Nanobody changes at a charged site on a TonB C-terminal domain

A lysine on a helix of the target lay between two aspartates and a glutamate of the starting nanobody, paired with them by salt bridges. The target was a TonB C-terminal domain-containing protein from Gammaproteobacteria. All structures and outcomes here were computed, and no affinity was measured.

Target sequence: MIFELITVASLVNFYQTENILVESCVGEPFHIVKFVKPRYPICLRGKTGIVELRAYVDHFGMYNEVKVINATPKRLFDKEARRAVKKWRFNTSEHTERCFNITIKFPIGKMEVMP

Starting nanobody: QVQLQESGGGLVQPGGSLRLSCTASESISSILLLGWYRQISGKERELVARIDIEDGTIDYSDSVKGRFTITRDNTKNTVYLQMNSLKRGDTAVYYCNAYTNRRDLSEKIWGQGTQVTVSS

Numbering runs sequentially along each chain, without an antibody scheme. That lysine was target K86, and its partners were binder D52, E54 and D55 in CDR2. Beside the helix, target M62, Y63, N64 and E65 ran from a loop into a strand and met all three CDRs. A script chose the changes, applying each set to the best design so far.

Trial 1 made the change L32→Y in CDR1, where the leucine had rested against target E65. Under L32→Y, the predicted affinity hardly moved. The tyrosine lay against target N64 and hydrogen-bonded to its backbone, while binder R45 reached target F60 and binder Y99 bonded to target D58. These contacts brought no clear gain, and the starting design stayed.

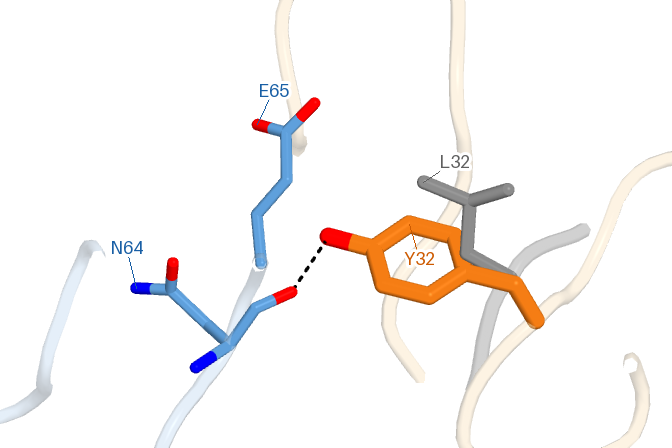
L32→Y near target N64 and E65, with the old side chain in gray, the new one in orange and target residues in blue. Dashes in these pictures mark polar contacts in a single prediction; some don't hold up in repeat predictions, and the text doesn't count them.

Trial 2 combined L32→I with Y99→G in CDR3. L32 had touched target E65, and Y99 had lain against N64 and E65, hydrogen-bonding to the latter. The variant's affinity was estimated to be close to that of the starting design, which was retained. Neither new residue held a lasting contact, and the binder sat differently. The contacts did not explain why the loss cost so little.

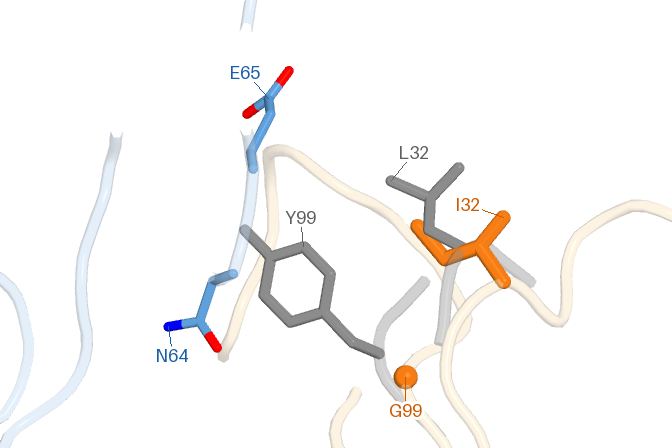
Y99→G and L32→I with target N64 and E65.

Trial 3 made E54→V and D55→N in CDR2. E54 had formed salt bridges with target R82 and K86, and D55 with K86. Predicted affinity came out far lower, and the pair was dropped. The variant could not be placed reliably on the target. Removing two negative charges opposite a positive helix was a plausible cause, though their shares could not be separated.

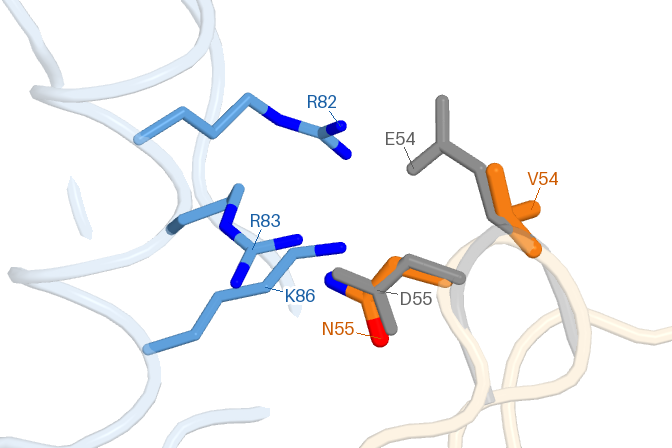
E54→V and D55→N, laid onto the earlier design's pose, with target R82, R83 and K86.

Trial 4 paired D59→Y in CDR2 with N101→S in CDR3. D59 had rested on target M62, and N101 had only grazed E65. In silico, affinity improved, and both changes were carried forward. Y59 still met M62 and S101 still grazed E65, but the binder repositioned and its K108 gained a salt bridge to target E97. An aromatic ring generally suits methionine better than a carboxylate does, which may have helped, although neither change was tried alone.

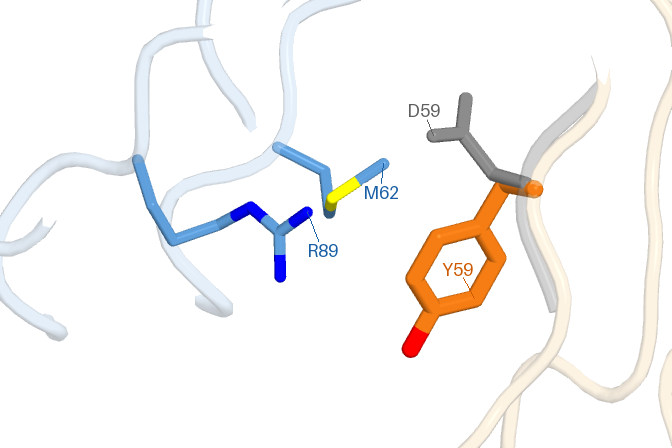
D59→Y with target M62 and R89, the old binder laid onto the new pose.

Trial 5 made L32→Q, L33→H, D52→T and S101→P. In CDR1, L32 had touched target E65, and L33 had lain against Y63 and N64. D52 had hydrogen-bonded to target Y63 and paired with K86, while S101 had brushed E65. Under these changes, predicted affinity fell steeply, and none was kept. No dependable binding arrangement emerged. Lost hydrophobic surface, the missing charge or a proline constraining CDR3 could each have contributed.

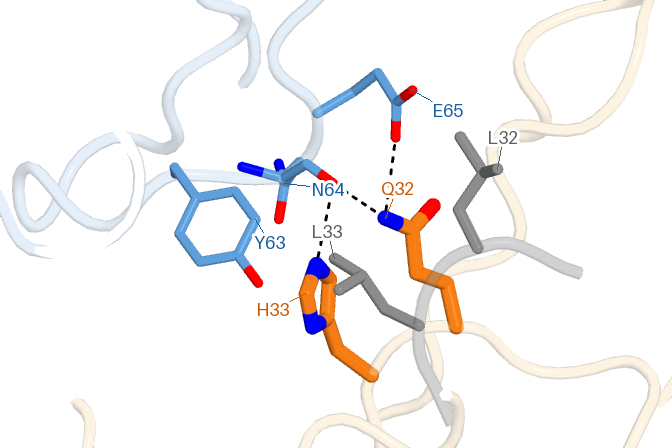
L33→H and L32→Q with target Y63, N64 and E65.

Trial 6 made S106→G in CDR3, where the serine's backbone had hydrogen-bonded to that of target I20. Affinity was estimated to be near that of the best design so far, which stood. The glycine lost that bond as the binder moved, but binder S101 bonded to target E65 and binder D104 paired with target K67. The gains may have offset the loss.

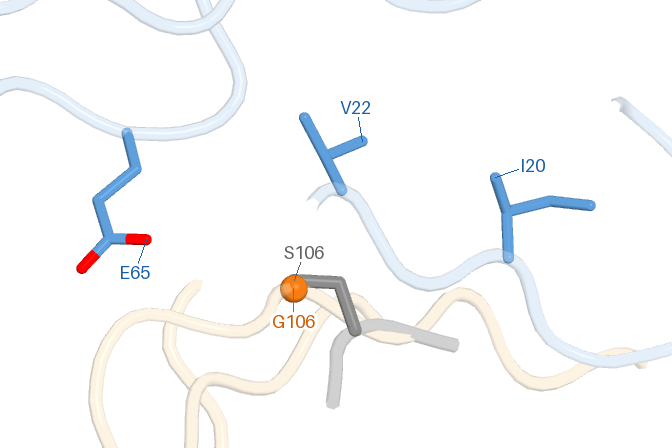
S106→G with target I20, V22 and E65.

Trial 7 made L105→R in CDR3, replacing a leucine that had leaned on target L21. Predicted affinity was similar, and the change was not adopted. The arginine found no stable partner, the binder resettled, and its K108 lost the salt bridge to target E97. Those contacts were apparently dispensable in this design.

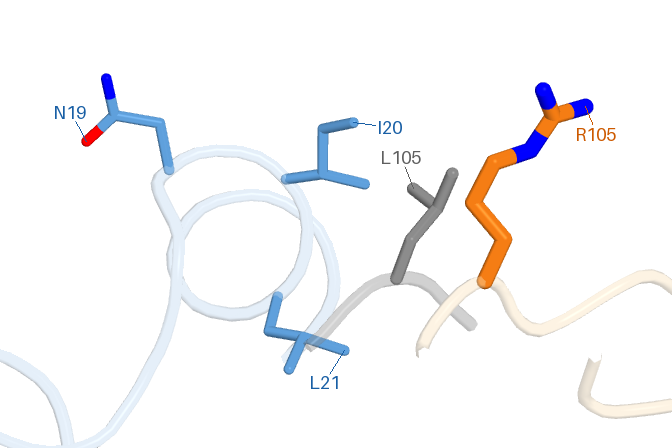
L105→R with target N19, I20 and L21.

Trial 8 combined E54→Q, Y59→D, R103→Y and K108→R. E54 had paired with target R82 and K86, Y59 had covered M62, and R103 in CDR3 had held no lasting contact. K108 had lain along target E18 and I20, with a backbone bond to E18 and a salt bridge to E97. In silico, affinity declined, and the set was discarded. In the altered arrangement, Q54 and Y103 had no regular partner, D59 touched M62, and R108 bonded to target N64 instead. The lost salt bridges and the reversal at position 59 were both plausible causes.

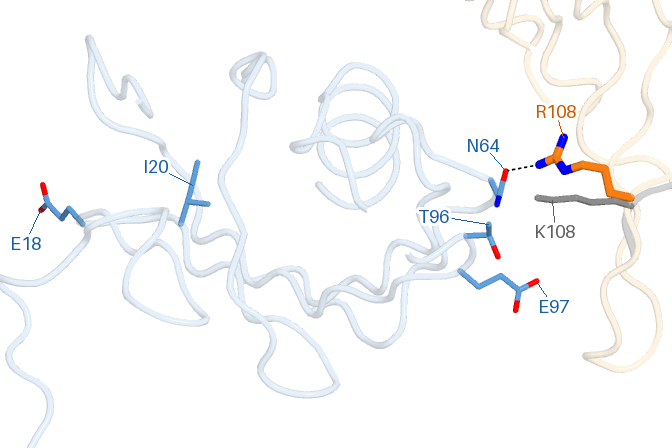
K108→R with target E18, I20, N64, T96 and E97.

Trial 9 made L33→E, Y99→H, L105→A and S106→L. L33 had touched target Y63 and N64, Y99 had touched N64, L105 had met L21, and S106 had bonded to the I20 backbone. Under this set, the modelled affinity dropped sharply, and the previous design stayed. The variant's position on the target was uncertain. Putting a charge where leucine had covered Y63 may have been costly, but no single change could be blamed.

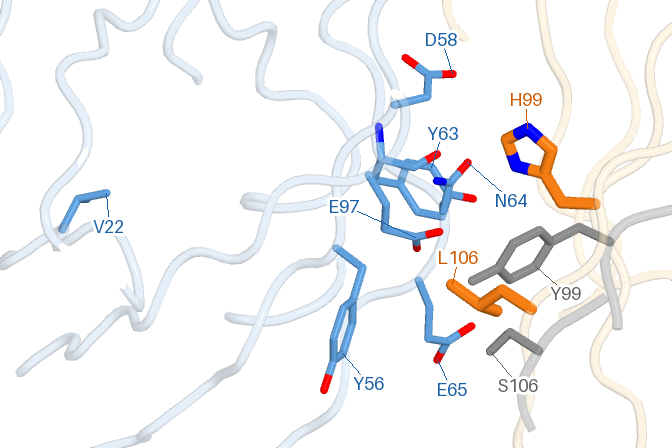
Y99→H and S106→L with target V22, Y56, D58, Y63, N64, E65 and E97.

Trial 10 made S106→R, again at the serine whose backbone had bonded to target I20. Affinity was estimated to be higher than that of the best design so far, and the change was carried forward. The arginine lay against target Y56 and formed salt bridges with E65 and E97. It also came near the like-charged target K67, which now paired with binder D104. A long, positive side chain probably helped by reaching acids that serine and glycine could not.

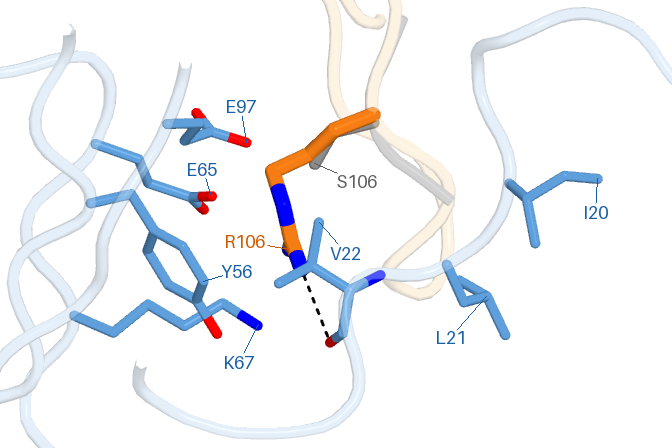
S106→R with target I20, L21, V22, Y56, E65, K67 and E97.

Trial 11 combined I28→L in CDR1 with D55→F. I28 had made no persistent contact, whereas D55 had paired with target K86. Predicted affinity was much lower, and both changes were dropped. No trustworthy placement was found. The lost salt bridge was the more obvious suspect, though this trial alone could not exclude an effect of L28.

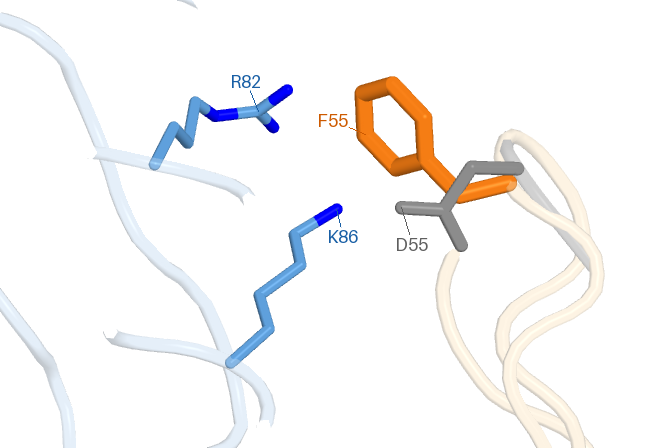
D55→F, laid onto the earlier design's pose, with target R82 and K86.

Trial 12 made L33→S, E54→Y, R103→A and L105→T. L33 had rested on target Y63 and N64, E54 had paired with R82 and K86, and R103 and L105 had only skimmed L21. In silico, affinity declined greatly, and nothing was retained. The modelled complex was too uncertain to show contacts. Shrinking L33 and neutralizing E54 seemed likelier causes than the changes at the more lightly engaged positions.

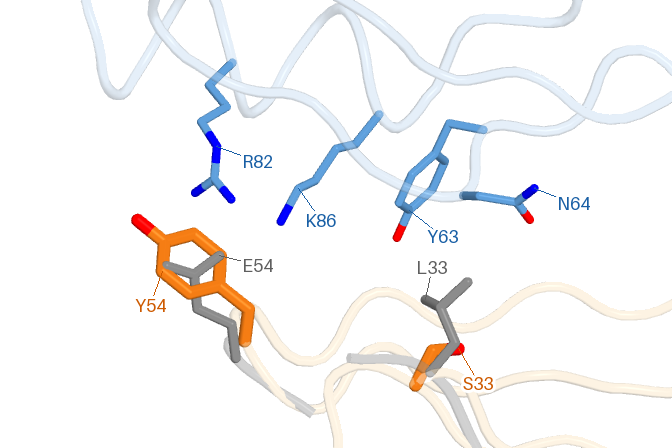
L33→S and E54→Y, laid onto the earlier design's pose, with target Y63, N64, R82 and K86.

Trial 13 made D55→F alone, replacing the aspartate paired with target K86. Under D55→F, predicted affinity fell a long way, and the change was set aside. Again the binder had no reliable placement, so this change was sufficient to account for trial 11. In this design, a bulky neutral ring apparently could not stand in for the salt bridge.

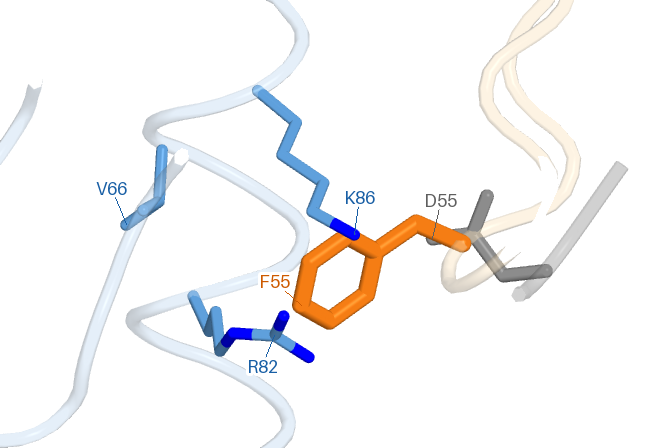
D55→F, laid onto the earlier design's pose, with target V66, R82 and K86.

Trial 14 paired R50→I in CDR2 with Y99→Q. R50 had hydrogen-bonded to the backbone of target Y63, and Y99 had lain against N64 and E97, bonding to E97. Affinity was estimated to be far below that of the best design so far, and the pair was rejected. No clear binding mode remained. Isoleucine's side chain cannot donate a hydrogen bond and glutamine lacks tyrosine's flat face, so either loss could have mattered.

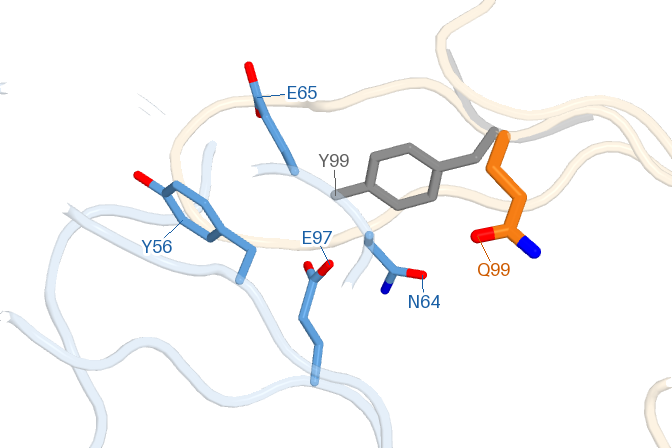
Y99→Q, laid onto the earlier design's pose, with target Y56, N64, E65 and E97.

Trial 15 made D52→Q, Y99→H, R103→Y and R106→Y. D52 had bonded to target Y63 and K86, Y99 had met N64 and E97, and R103 had brushed L21. R106 had lain on Y56 near K67 and paired with E65 and E97. Predicted affinity was far lower, and the set was dropped. The binder could not be positioned with any certainty, perhaps because salt bridges to both the helix and the acidic patch were removed together.

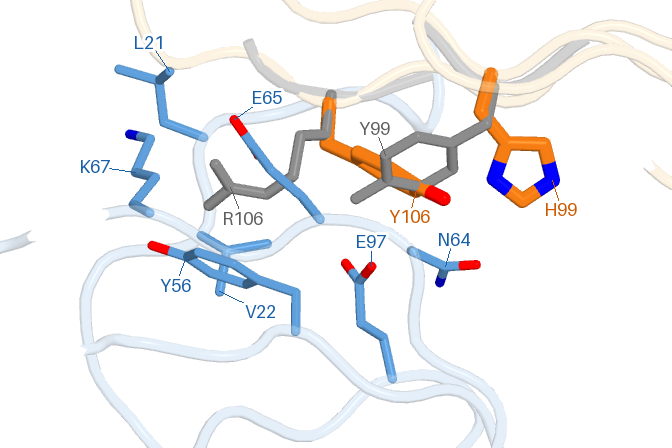
R106→Y and Y99→H, laid onto the earlier design's pose, with target L21, V22, Y56, N64, E65, K67 and E97.

Trial 16 made Y99→G alone, removing the ring that had touched target N64 and bonded to E97. In silico, affinity declined steeply, and the tyrosine stayed. The glycine made no lasting contact and the binder moved. Its R103 reached target Y56, but D104 lost its salt bridge to K67, and R106 was no longer near that lysine. Because the same change had been tolerated alongside L32→I in trial 2, the tyrosine's value seemed to depend on context, perhaps as a support for the newer CDR3 arrangement.

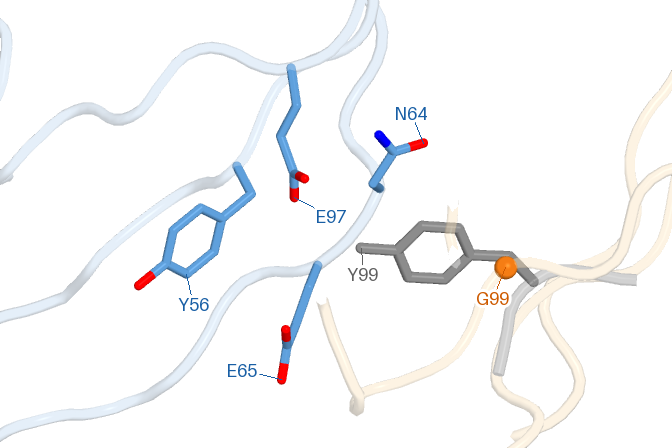
Y99→G with target Y56, N64, E65 and E97.

Trial 17 combined D55→F and T57→D in CDR2 with E107→R and K108→H in CDR3. D55 had paired with target K86, T57 had grazed Y63, E107 had touched N19, and K108 by then had no regular partner. Under these changes, predicted affinity rose, and all four were carried forward.

The binder settled into a new position, with F55 against target K79, R82, R83 and K86, whose long side chains can offer a ring nonpolar surface. D57 lightly touched target K87, R107 bonded to N19 and lay on L21, and H108 made a backbone hydrogen bond with I20. Since D55→F alone had been so damaging, its companions evidently changed the setting. D57 may have restored negative charge near the helix, or CDR3 may have held the target strand better, but no variant separated these effects.

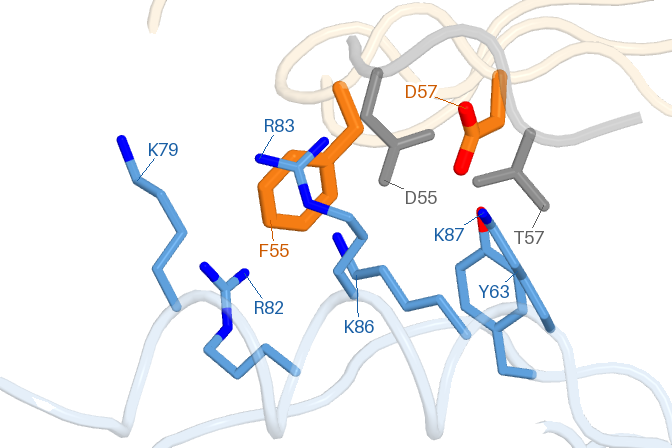
D55→F and T57→D with target Y63, K79, R82, R83, K86 and K87.

Trial 18 made L105→M, where the leucine had rested against target L21. Affinity was estimated to be close to that of the best design so far, and the leucine was kept. Methionine touched the same residue, as might be expected of a similarly sized hydrophobic side chain.

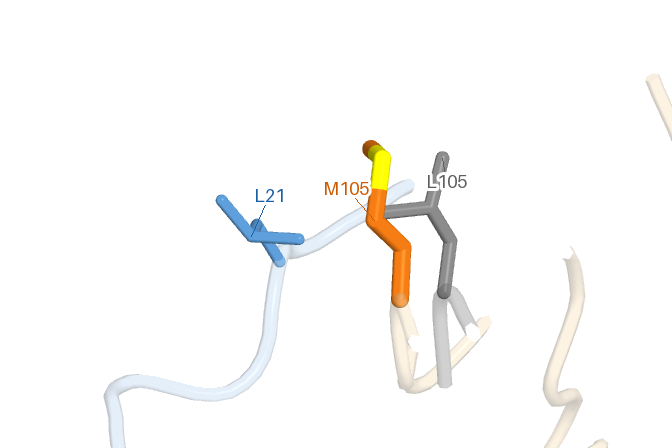
L105→M with target L21.

The best design overall came from trial 17 and carried D55→F, T57→D, D59→Y, N101→S, S106→R, E107→R and K108→H. Its predicted affinity was far above that of the start, and its interface was modelled with confidence.

Final nanobody: QVQLQESGGGLVQPGGSLRLSCTASESISSILLLGWYRQISGKERELVARIDIEFGDIYYSDSVKGRFTITRDNTKNTVYLQMNSLKRGDTAVYYCNAYTSRRDLRRHIWGQGTQVTVSS

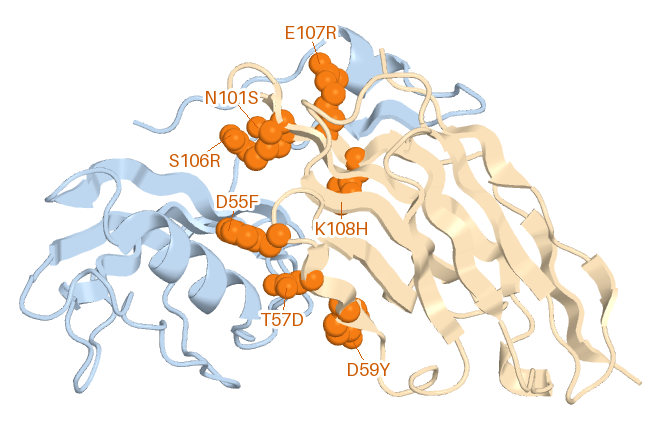
The whole final complex, with the target in pale blue, the binder in pale orange and side chains that differ from the start as orange spheres.

Against the target's positive helix, the predictions favored acids at binder 52 and 54, pairing with K86 and, for E54, also R82. Position 55 took either aspartate or, only with the other trial 17 changes, phenylalanine. Across target M62 to N64, they favored keeping leucine at binder 33, arginine at 50 and tyrosine at 59, although the evidence came from combined changes.

The clearest single-change evidence lay in CDR3. The predictions favored arginine at binder 106, against target Y56 and E65, and in that setting tyrosine at 99, bonded to E97. Binder D104 supplied an acid for target K67. In the final model, the backbones of binder R106, H108 and framework W110 bonded to those of target V22, I20 and E18, so the edge of that strand was held largely through the main chain. Binder positions 32 and 105 were more forgiving. The predictions went against stripping negative charge from CDR2 without compensation, against sets that made position 33 polar, and against removing the ring at 99 once R106 was in place.